# Shaping a minibinder for MoaE

The target is the molybdenum cofactor biosynthesis protein MoaE from TACK group archaea: MIKPGIYPKNSTDLFKLTNEIQESIKEKDVGAMVTFLGISKENSTISNKKVKSVTIEAYKDEADKIIEKICLELKSKYSLNYISIIHLEGEFLPTEPIVAVIVAAGTRQQAFNALTEAIERYKKEPPIFKKENYTDGSSYWIS

The starting minibinder is: MIDVVIVRKGNRLKVWVEGKKYNLEKKISSSDDNGVFRLILPDDIDLEEELKKIIEVIEEEFS

Folding the sequences together gives this model.
Amino acid sequence: MIKPGIYPKNSTDLFKLTNEIQESIKEKDVGAMVTFLGISKENSTISNKKVKSVTIEAYKDEADKIIEKICLELKSKYSLNYISIIHLEGEFLPTEPIVAVIVAAGTRQQAFNALTEAIERYKKEPPIFKKENYTDGSSYWIS
Amino acid sequence: MIDVVIVRKGNRLKVWVEGKKYNLEKKISSSDDNGVFRLILPDDIDLEEELKKIIEVIEEEFS
């Protein structure tokens, strides 16, 4: 299976990848699987401007280490069968997926609790930076 | 297993259960992110009660 971390946008299709990962999980004690796909939007909540695209840049070596650490810690904390965070970098049009979080656990409570913490942590802890590019030609780094 | 898809777009949640739109309308706080949640859940659950719980978590944690 692919390692958690940062990948170029063109390296994979997140919809296809998450399906492949879910199908590969064969452990009989899995009672629930939950997946989140973060989707690029066309309306900014930071400005009144219309978003043309979003640029995602990361310090890959450090981001990979932190994402891997998050996954290992959450797998232990919630006794998960599987967790991964796959974050793309590049330029994204509205409706395109940017990040996937996949969790499999014995119970749905374990899975969902781990999913919510994973989403909080990947948005905050690794050095991943988001720039909104607007239809008027301006841009703004959201951090 | 029951396949549930929840789509968060702007200030609304839409739900599909086993590929059919579930008649559950929810207006939520405006969100920083759009997203798609896919849940594969046991089929012996009270689906309506579980969906309420899941939606509350989504509304609270991801807004």

The binder's third strand pairs with the target strand running from Met33 to Ile39, while its helix lies against a target helix bearing Arg108, Phe112 and Thr116. All structures and binding effects here are computed estimates that experiments would have to confirm.

Each variant is made from the baseline, the best design so far, and compared with it. Residues are the binder's unless assigned to the target.

## The paired strand and neighboring helix

What does Pro42→His + Ile58→Met + Glu61→Leu do? Pro42 grazes target Gly31 and Arg108, Ile58 rests on target Phe112, and Glu61 meets target Thr116 near the like-charged target Glu120. The set is predicted to be deleterious, so the baseline stays. No reliable binding pose emerges, leaving the cause unclear.

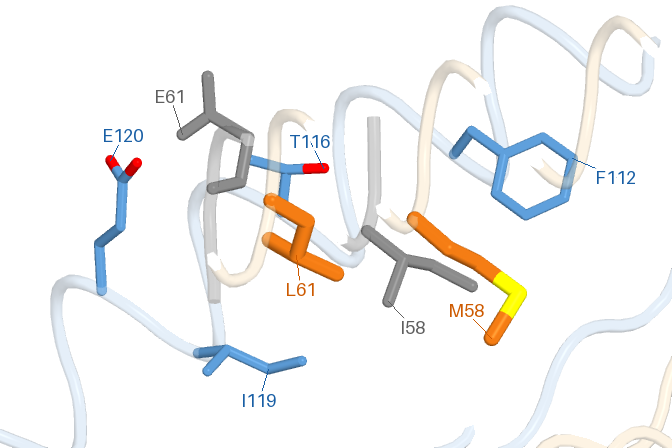
Glu61→Leu and Ile58→Met near target Phe112, Thr116 and Glu120, with old side chains gray, new ones orange and target residues blue. Throughout, dashed lines are the polar contacts of just the one model drawn; only those that persist from model to model count as bonds in the text.

How does Met1→Val + Ile40→Phe + Leu41→Ile fare? The original residues touch target Gly31, Met33 and Arg108, respectively. The prediction is strongly deleterious, with no dependable placement of the binder. A ring at position 40 may crowd the end of the paired strand, though its effect is not isolated.

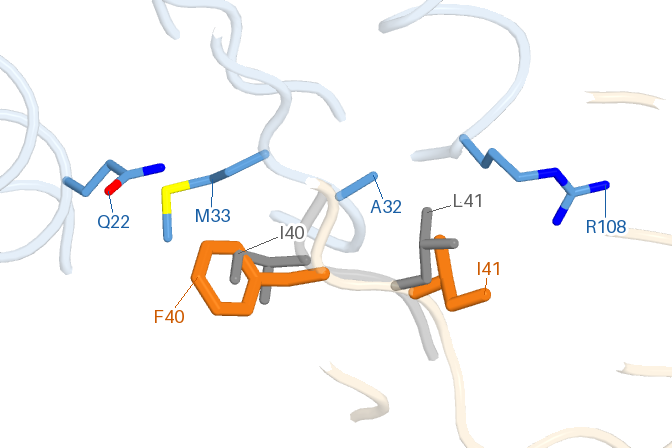
Ile40→Phe and Leu41→Ile beside target Met33 and Arg108.

What about Val36→Ile + Ile40→Leu + Glu50→Asp? Val36 and Ile40 make backbone hydrogen bonds with target Leu37 and Met33, and Glu50 forms a salt bridge with target Arg108. This variant is predicted to be roughly neutral and is not kept. Ile36 gains packing against target Phe15 and Ile39, and Asp50 keeps the bridge. However, positions 41 and 50 stop packing against target Arg108, and Val57 and Ile58 leave target Phe112, perhaps cancelling the gain.

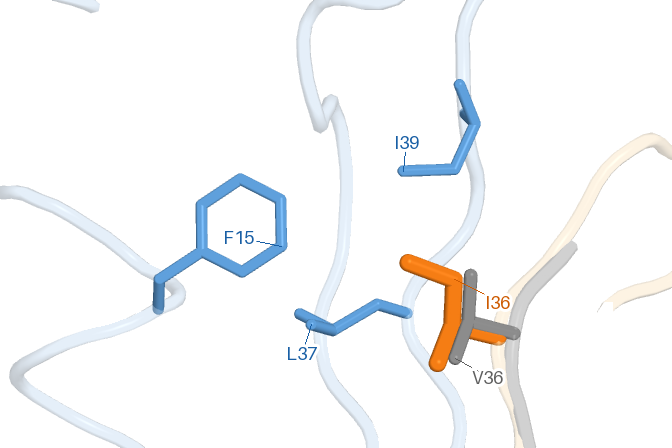
Val36→Ile among target Phe15, Leu37 and Ile39.

And Val36→Ile + Ile40→Leu alone, at the positions paired with target Leu37 and Met33? The pair is predicted to be beneficial and becomes the baseline. Ile36 again reaches target Phe15 and Ile39, plausibly burying more nonpolar surface with its extra carbon, while Leu40 holds target Met33. The helix contacts survive this time, suggesting that the shorter Asp50 offsets the benefit in the previous variant.

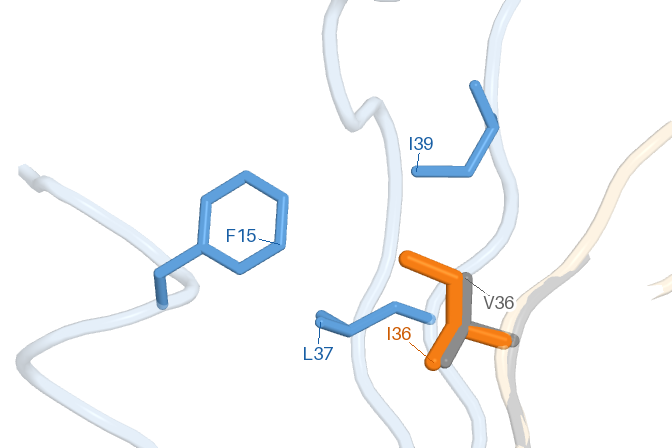
Val36→Ile facing target Phe15, Leu37 and Ile39.

What follows from Arg38→Val + Leu39→Arg? In mid-strand, Arg38 hydrogen-bonds to target Asn19 and Gln22, while Leu39 nestles against target Val34 and Phe112. A strongly deleterious effect is predicted, without a credible complex. Placing a charge in a nonpolar pocket is a likely cause, though valine also cannot supply Arg38's side-chain hydrogen bonds.

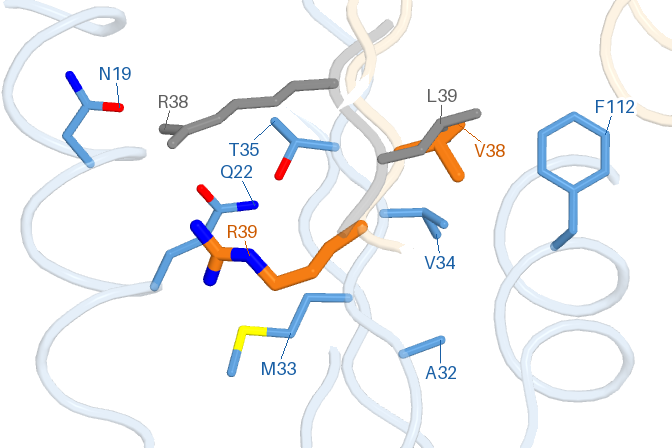
Leu39→Arg and Arg38→Val, overlaid on the baseline pose, near target Asn19, Gln22, Val34 and Phe112.

Does Asp32→Glu + Arg38→Met make a difference? Loop residue Asp32 has a backbone hydrogen bond with target Lys41, and Arg38 reaches target Asn19 and Gln22. The mutations are predicted to be about neutral, and the baseline stands. Glu32 keeps its bond, while Met38 trades polar contacts for packing against target Thr35 and Leu37, apparently an even exchange.

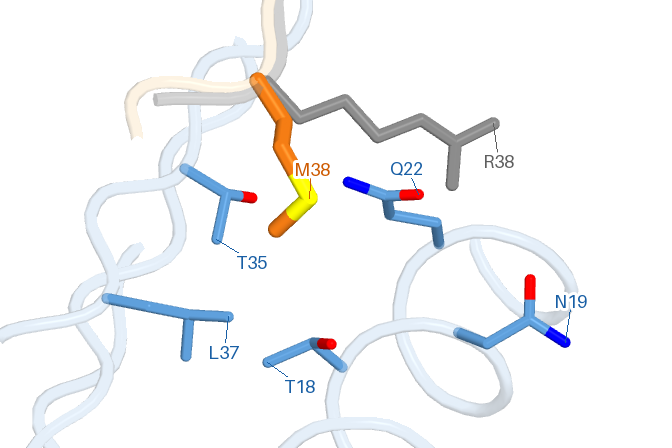
Arg38→Met with target Asn19, Gln22, Thr35 and Leu37.

What happens with Leu39→Phe + Ile54→Leu + Phe62→Asp? Leu39 and Ile54 both lean on target Phe112, and Phe62 meets target Ile119. This combination is predicted to be strongly deleterious, and its pose is uncertain. Phe39 may overfill its pocket, or Asp62 may bring charge too near a nonpolar surface.

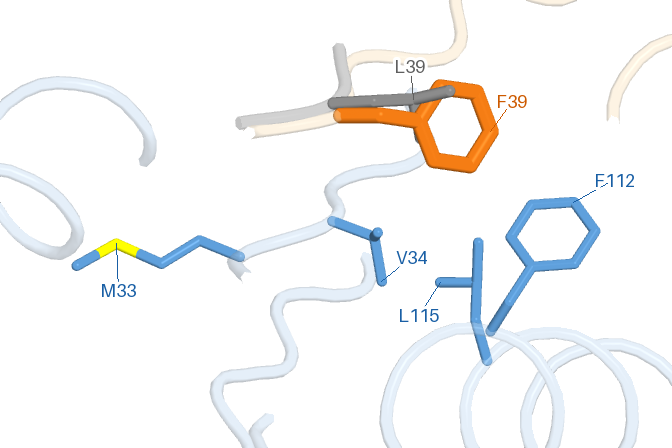
Leu39→Phe, superimposed on the baseline pose, beside target Val34 and Phe112.

## The loop and the strand's entrance

Where does Asn34→Asp + Arg38→Lys lead? Asn34 opens the strand against target Ile39 and Lys41, and Arg38 bonds to target Asn19 and Gln22. Predicted to be beneficial, both mutations are carried forward. Asp34 keeps the same contacts, Lys38 retains the bond to target Asn19, and Leu40 now touches target Gln22. A negative charge near target Lys41 may help, but neither mutation is tested alone.

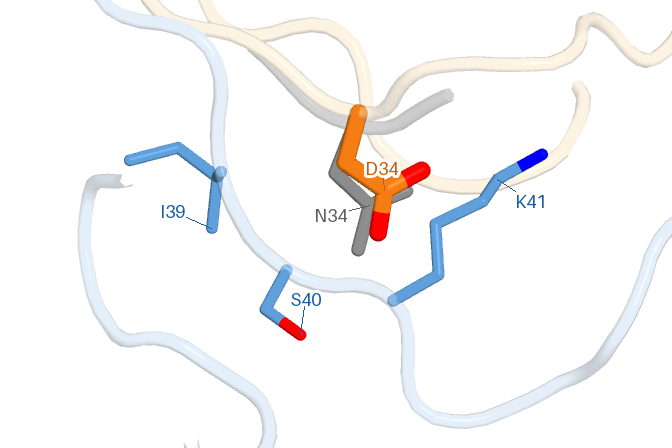
Asn34→Asp next to target Ile39 and Lys41.

What is the effect of Asp32→Ile + Pro42→Tyr + Glu50→Ala? Asp32 hydrogen-bonds to target Thr45, Pro42 skims target Gly31 and Arg108, and Glu50 pairs with that arginine. The predicted effect is strongly deleterious, with no trustworthy pose. Removing two acidic partners for the target could explain it, as could replacing a rigid proline with bulky tyrosine.

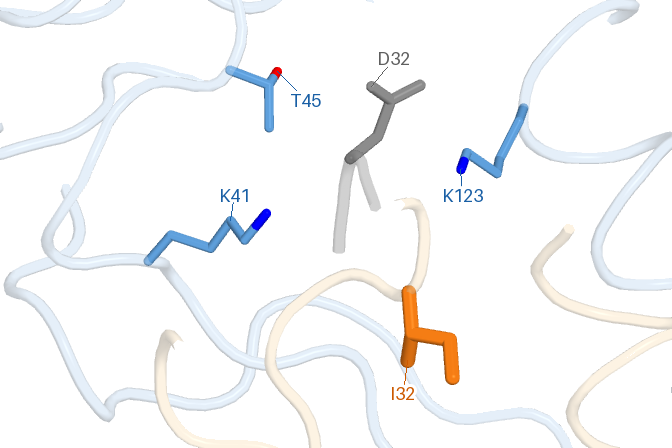
Asp32→Ile, placed on the baseline pose, near target Lys41, Thr45 and Lys123.

How about Asp34→Asn + Gly35→Ala + Leu39→Phe? Asp34 lies against target Ile39 and Lys41, Gly35 only brushes the target strand around Phe36, and Leu39 contacts target Val34 and Phe112. Together they are predicted to be strongly deleterious, and the binder cannot be placed reliably. Phe39 now appears in two such variants, which suggests crowding without proving it.

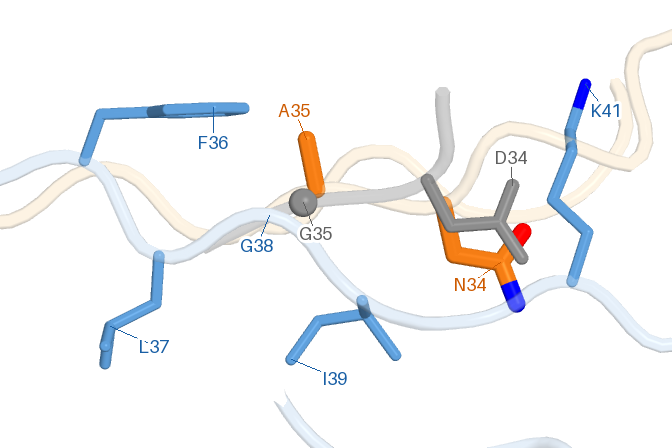
Asp34→Asn and Gly35→Ala, overlaid on the baseline pose, by target Phe36, Ile39 and Lys41.

## The helix face and the sheet beside it

What comes of Val5→Thr + Val57→Leu + Glu61→Ile? Val5 has no steady target contact, Val57 touches target Phe112, and Glu61 sits by target Thr116 and Glu120. The variant is predicted to be strongly beneficial and takes over as baseline. Leu57 stays on target Phe112, Ile61 spans target Thr116 and Ile119, and Thr5 remains off the interface. Replacing a repelled charge with nonpolar packing probably contributes, although the three effects cannot be separated.

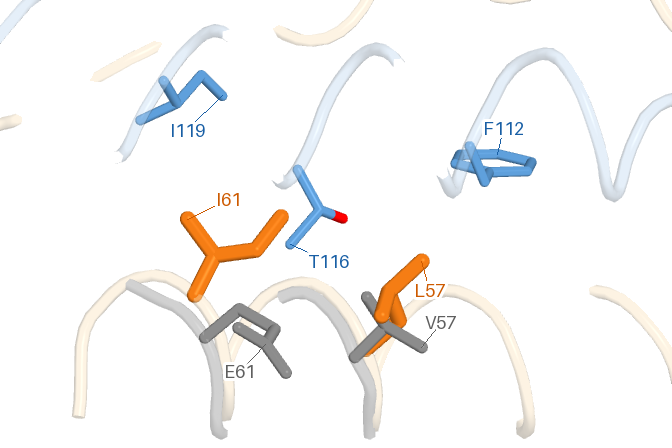
Glu61→Ile and Val57→Leu against target Phe112, Thr116 and Ile119.

How does the design respond to Ser31→Tyr + Ile36→Glu + Leu39→Ser? Ser31 has a backbone hydrogen bond with target Lys41, Ile36 covers target Phe15 and Ile39, and Leu39 meets target Val34 and Phe112. The change is predicted to be strongly deleterious, yielding no convincing complex. Polar replacements probably strip hydrophobic packing from both faces of the strand.

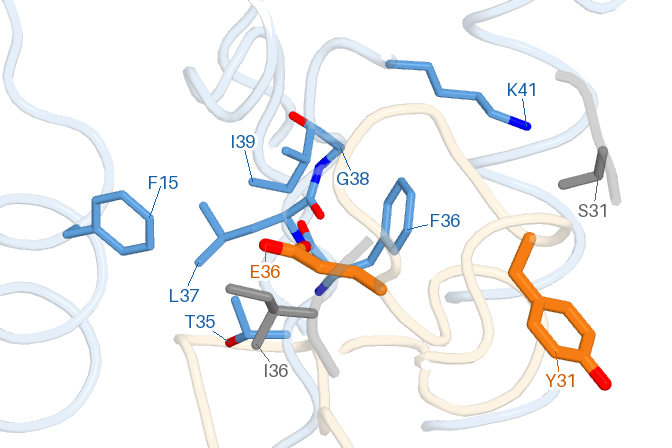
Ile36→Glu and Ser31→Tyr, superimposed on the baseline pose, near target Phe15, Ile39 and Lys41.

What does Asp3→Glu + Arg8→Val + Gly35→Ala bring? Asp3 and Arg8, on the first strand, lack steady target contacts, and Gly35 lightly touches the target strand. These mutations are predicted to be beneficial and join the baseline. Ala35 settles against target Phe36, and Ile36, Leu41 and Pro42 gain contacts, while Glu50 and Phe62 lose some packing. The added methyl may fill a small gap; Glu3 and Val8, still off the interface, could act through the fold.

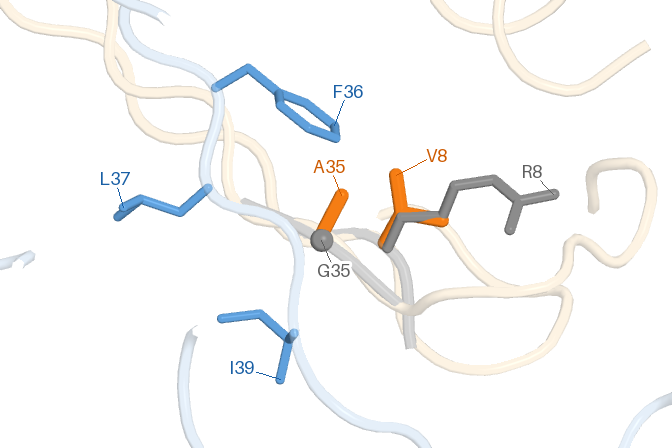
Gly35→Ala and Arg8→Val, shown with target Phe36, Leu37 and Ile39.

What results from Met1→Ile + Asp34→Ile + Phe37→Gln? Met1 touches target Val30 and Gly31, Asp34 adjoins target Ile39 and Lys41, and Phe37 sits among target Phe36, Phe112 and Leu115. The outcome is predicted to be strongly deleterious, with the pose unresolved. Losing the ring that links the target's strand and helix is a plausible cause, as is losing Asp34's charge.

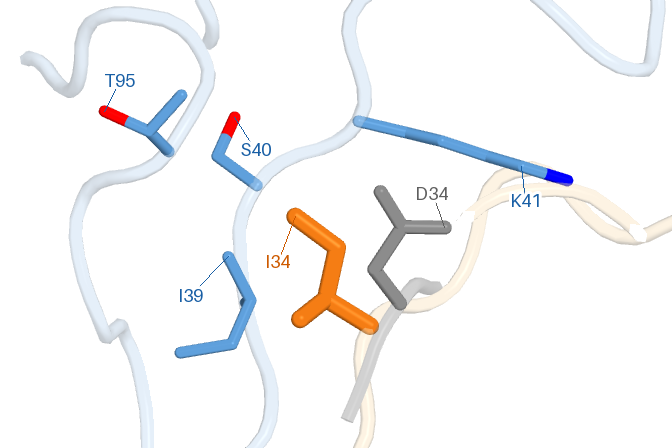
Asp34→Ile, placed on the baseline pose, beside target Ile39 and Lys41.

## Both faces of the strand

How does Asp34→Phe + Ala35→Pro + Ile36→Phe compare? This stretch contacts target Phe15, Phe36, Leu37, Ile39 and Lys41. A strongly deleterious result is predicted. Position 34 loses target Lys41, position 36 loses target Ile39, and Asp33's salt bridge to target Lys130 disappears. Two rings flanking a proline, which suits strands poorly, may distort this segment.

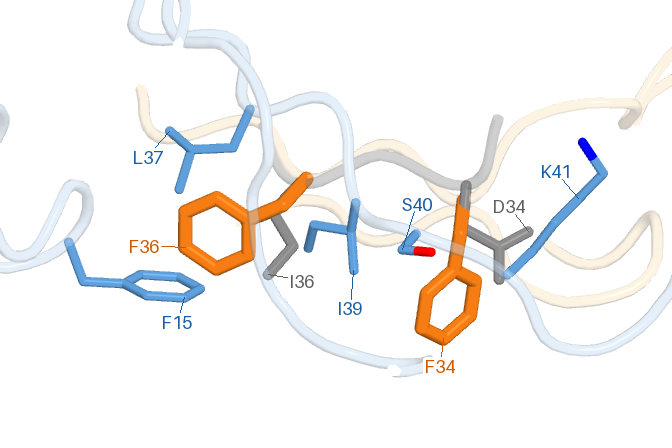
Ile36→Phe and Asp34→Phe with target Phe15, Ile39 and Lys41.

What about Lys38→Arg + Leu40→Val + Leu57→Phe? Lys38 bonds to target Asn19 and Gln22, Leu40 pairs with target Met33, and Leu57 touches target Gln109 and Phe112. The trio is predicted to be deleterious. Arg38 lacks the bond to target Gln22, which Val40 now touches. Phe57 reaches target Leu115, but Ile58 and Ile61 lose target Phe112, as though the larger ring displaces its neighbors.

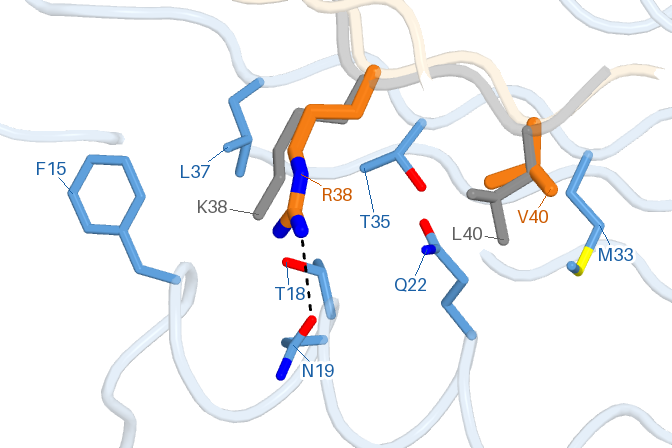
Lys38→Arg and Leu40→Val near target Asn19, Gln22 and Met33.

What happens under Met1→Gln + Leu39→Lys? Met1 rests on target Val30 and Gly31, and Leu39 on target Val34 and Phe112. This pair is predicted to be strongly deleterious and gives no reliable pose. As with arginine, burying a charge at position 39 is the likelier problem.

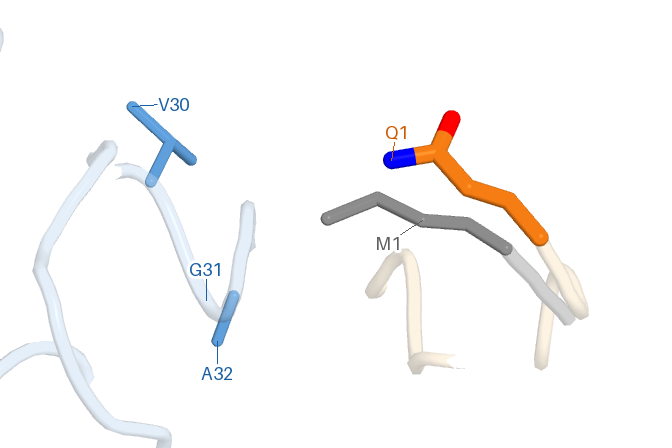
Met1→Gln, overlaid on the baseline pose, by target Val30 and Gly31.

Where does Asp34→Thr + Lys38→Tyr + Ile61→Phe leave the design? Asp34 meets target Ile39 and Lys41, Lys38 bonds to target Asn19 and Gln22, and Ile61 contacts target Phe112, Leu115, Thr116 and Ile119. The prediction is strongly deleterious. Thr34 loses target Lys41, Tyr38 swaps those two bonds for packing, and Phe61 loses target Phe112 and Leu115. Loop links to target Lys41 and Lys130 also vanish, so several losses probably add up.

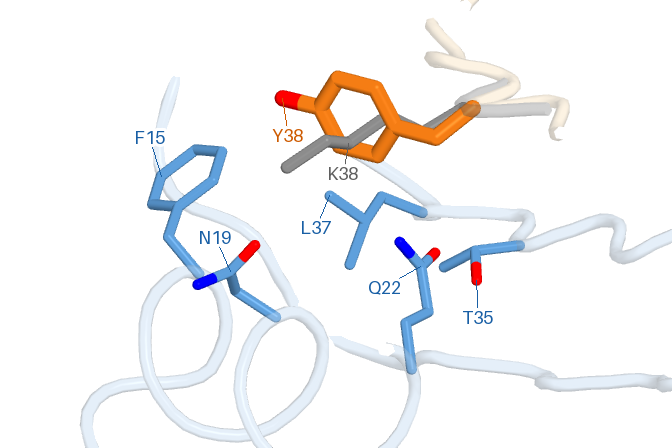
Lys38→Tyr among target Asn19, Gln22, Thr35 and Leu37.

What does Leu39→Gly + Lys53→Glu + Ile54→Leu do? Leu39 lies against target Val34 and Phe112, Lys53 against the like-charged target Arg108, and Ile54 against target Arg108 and Phe112. The variant is predicted to be deleterious. Gly39 scarcely reaches the target, Glu53 makes no steady contact, and Leu54 keeps only target Phe112. An emptied pocket probably outweighs any relief of repulsion, though Leu41's new contact with target Phe112 may partly compensate.

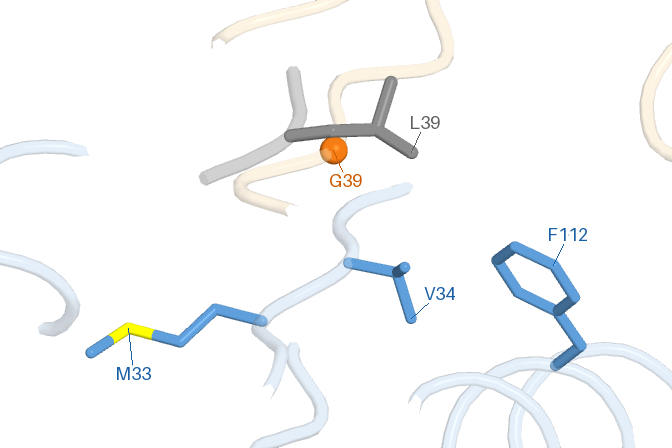
Leu39→Gly beside target Met33, Val34 and Phe112.

## The whole interface

The best design is the baseline established by Asp3→Glu + Arg8→Val + Gly35→Ala: MIEVTIVVKGNRLKVWVEGKKYNLEKKISSSDDDAIFKLLLPDDIDLEEELKKIIELIEEIFS

It also carries Val5→Thr + Asn34→Asp + Val36→Ile + Arg38→Lys + Ile40→Leu + Val57→Leu + Glu61→Ile. Relative to the start, the full set is predicted to be strongly beneficial, with a confidently modelled interface.

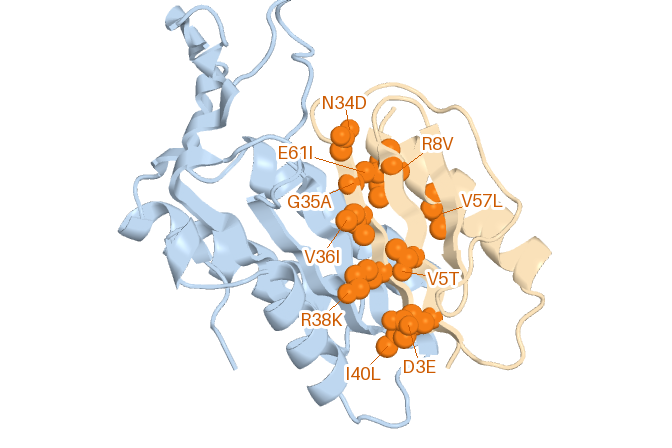
The final complex, with the target pale blue, the binder pale orange and side chains that differ from the start as orange spheres.

The predictions favor a strand paired along target Met33 to Ile39, with closely fitted nonpolar side chains: small Ala35, Ile36 toward target Phe15, aromatic Phe37, Leu39 against target Val34 and Phe112, and Leu40 on target Met33. On the helix, they favor aliphatic residues at 54, 57, 58 and 61 around target Phe112.

At the polar rim, the preferred design puts Asp33 near target Lys123 and Lys130, Asp34 beside target Lys41, Lys38 by target Asn19, and glutamate rather than aspartate at 50 for target Arg108. The predictions argue against charged, polar, tiny or aromatic residues at 39, polar ones at 36 or 37, proline at 35, and extra rings along the strand or helix. Because the mutations come in groups, most of these single-position preferences remain inferences.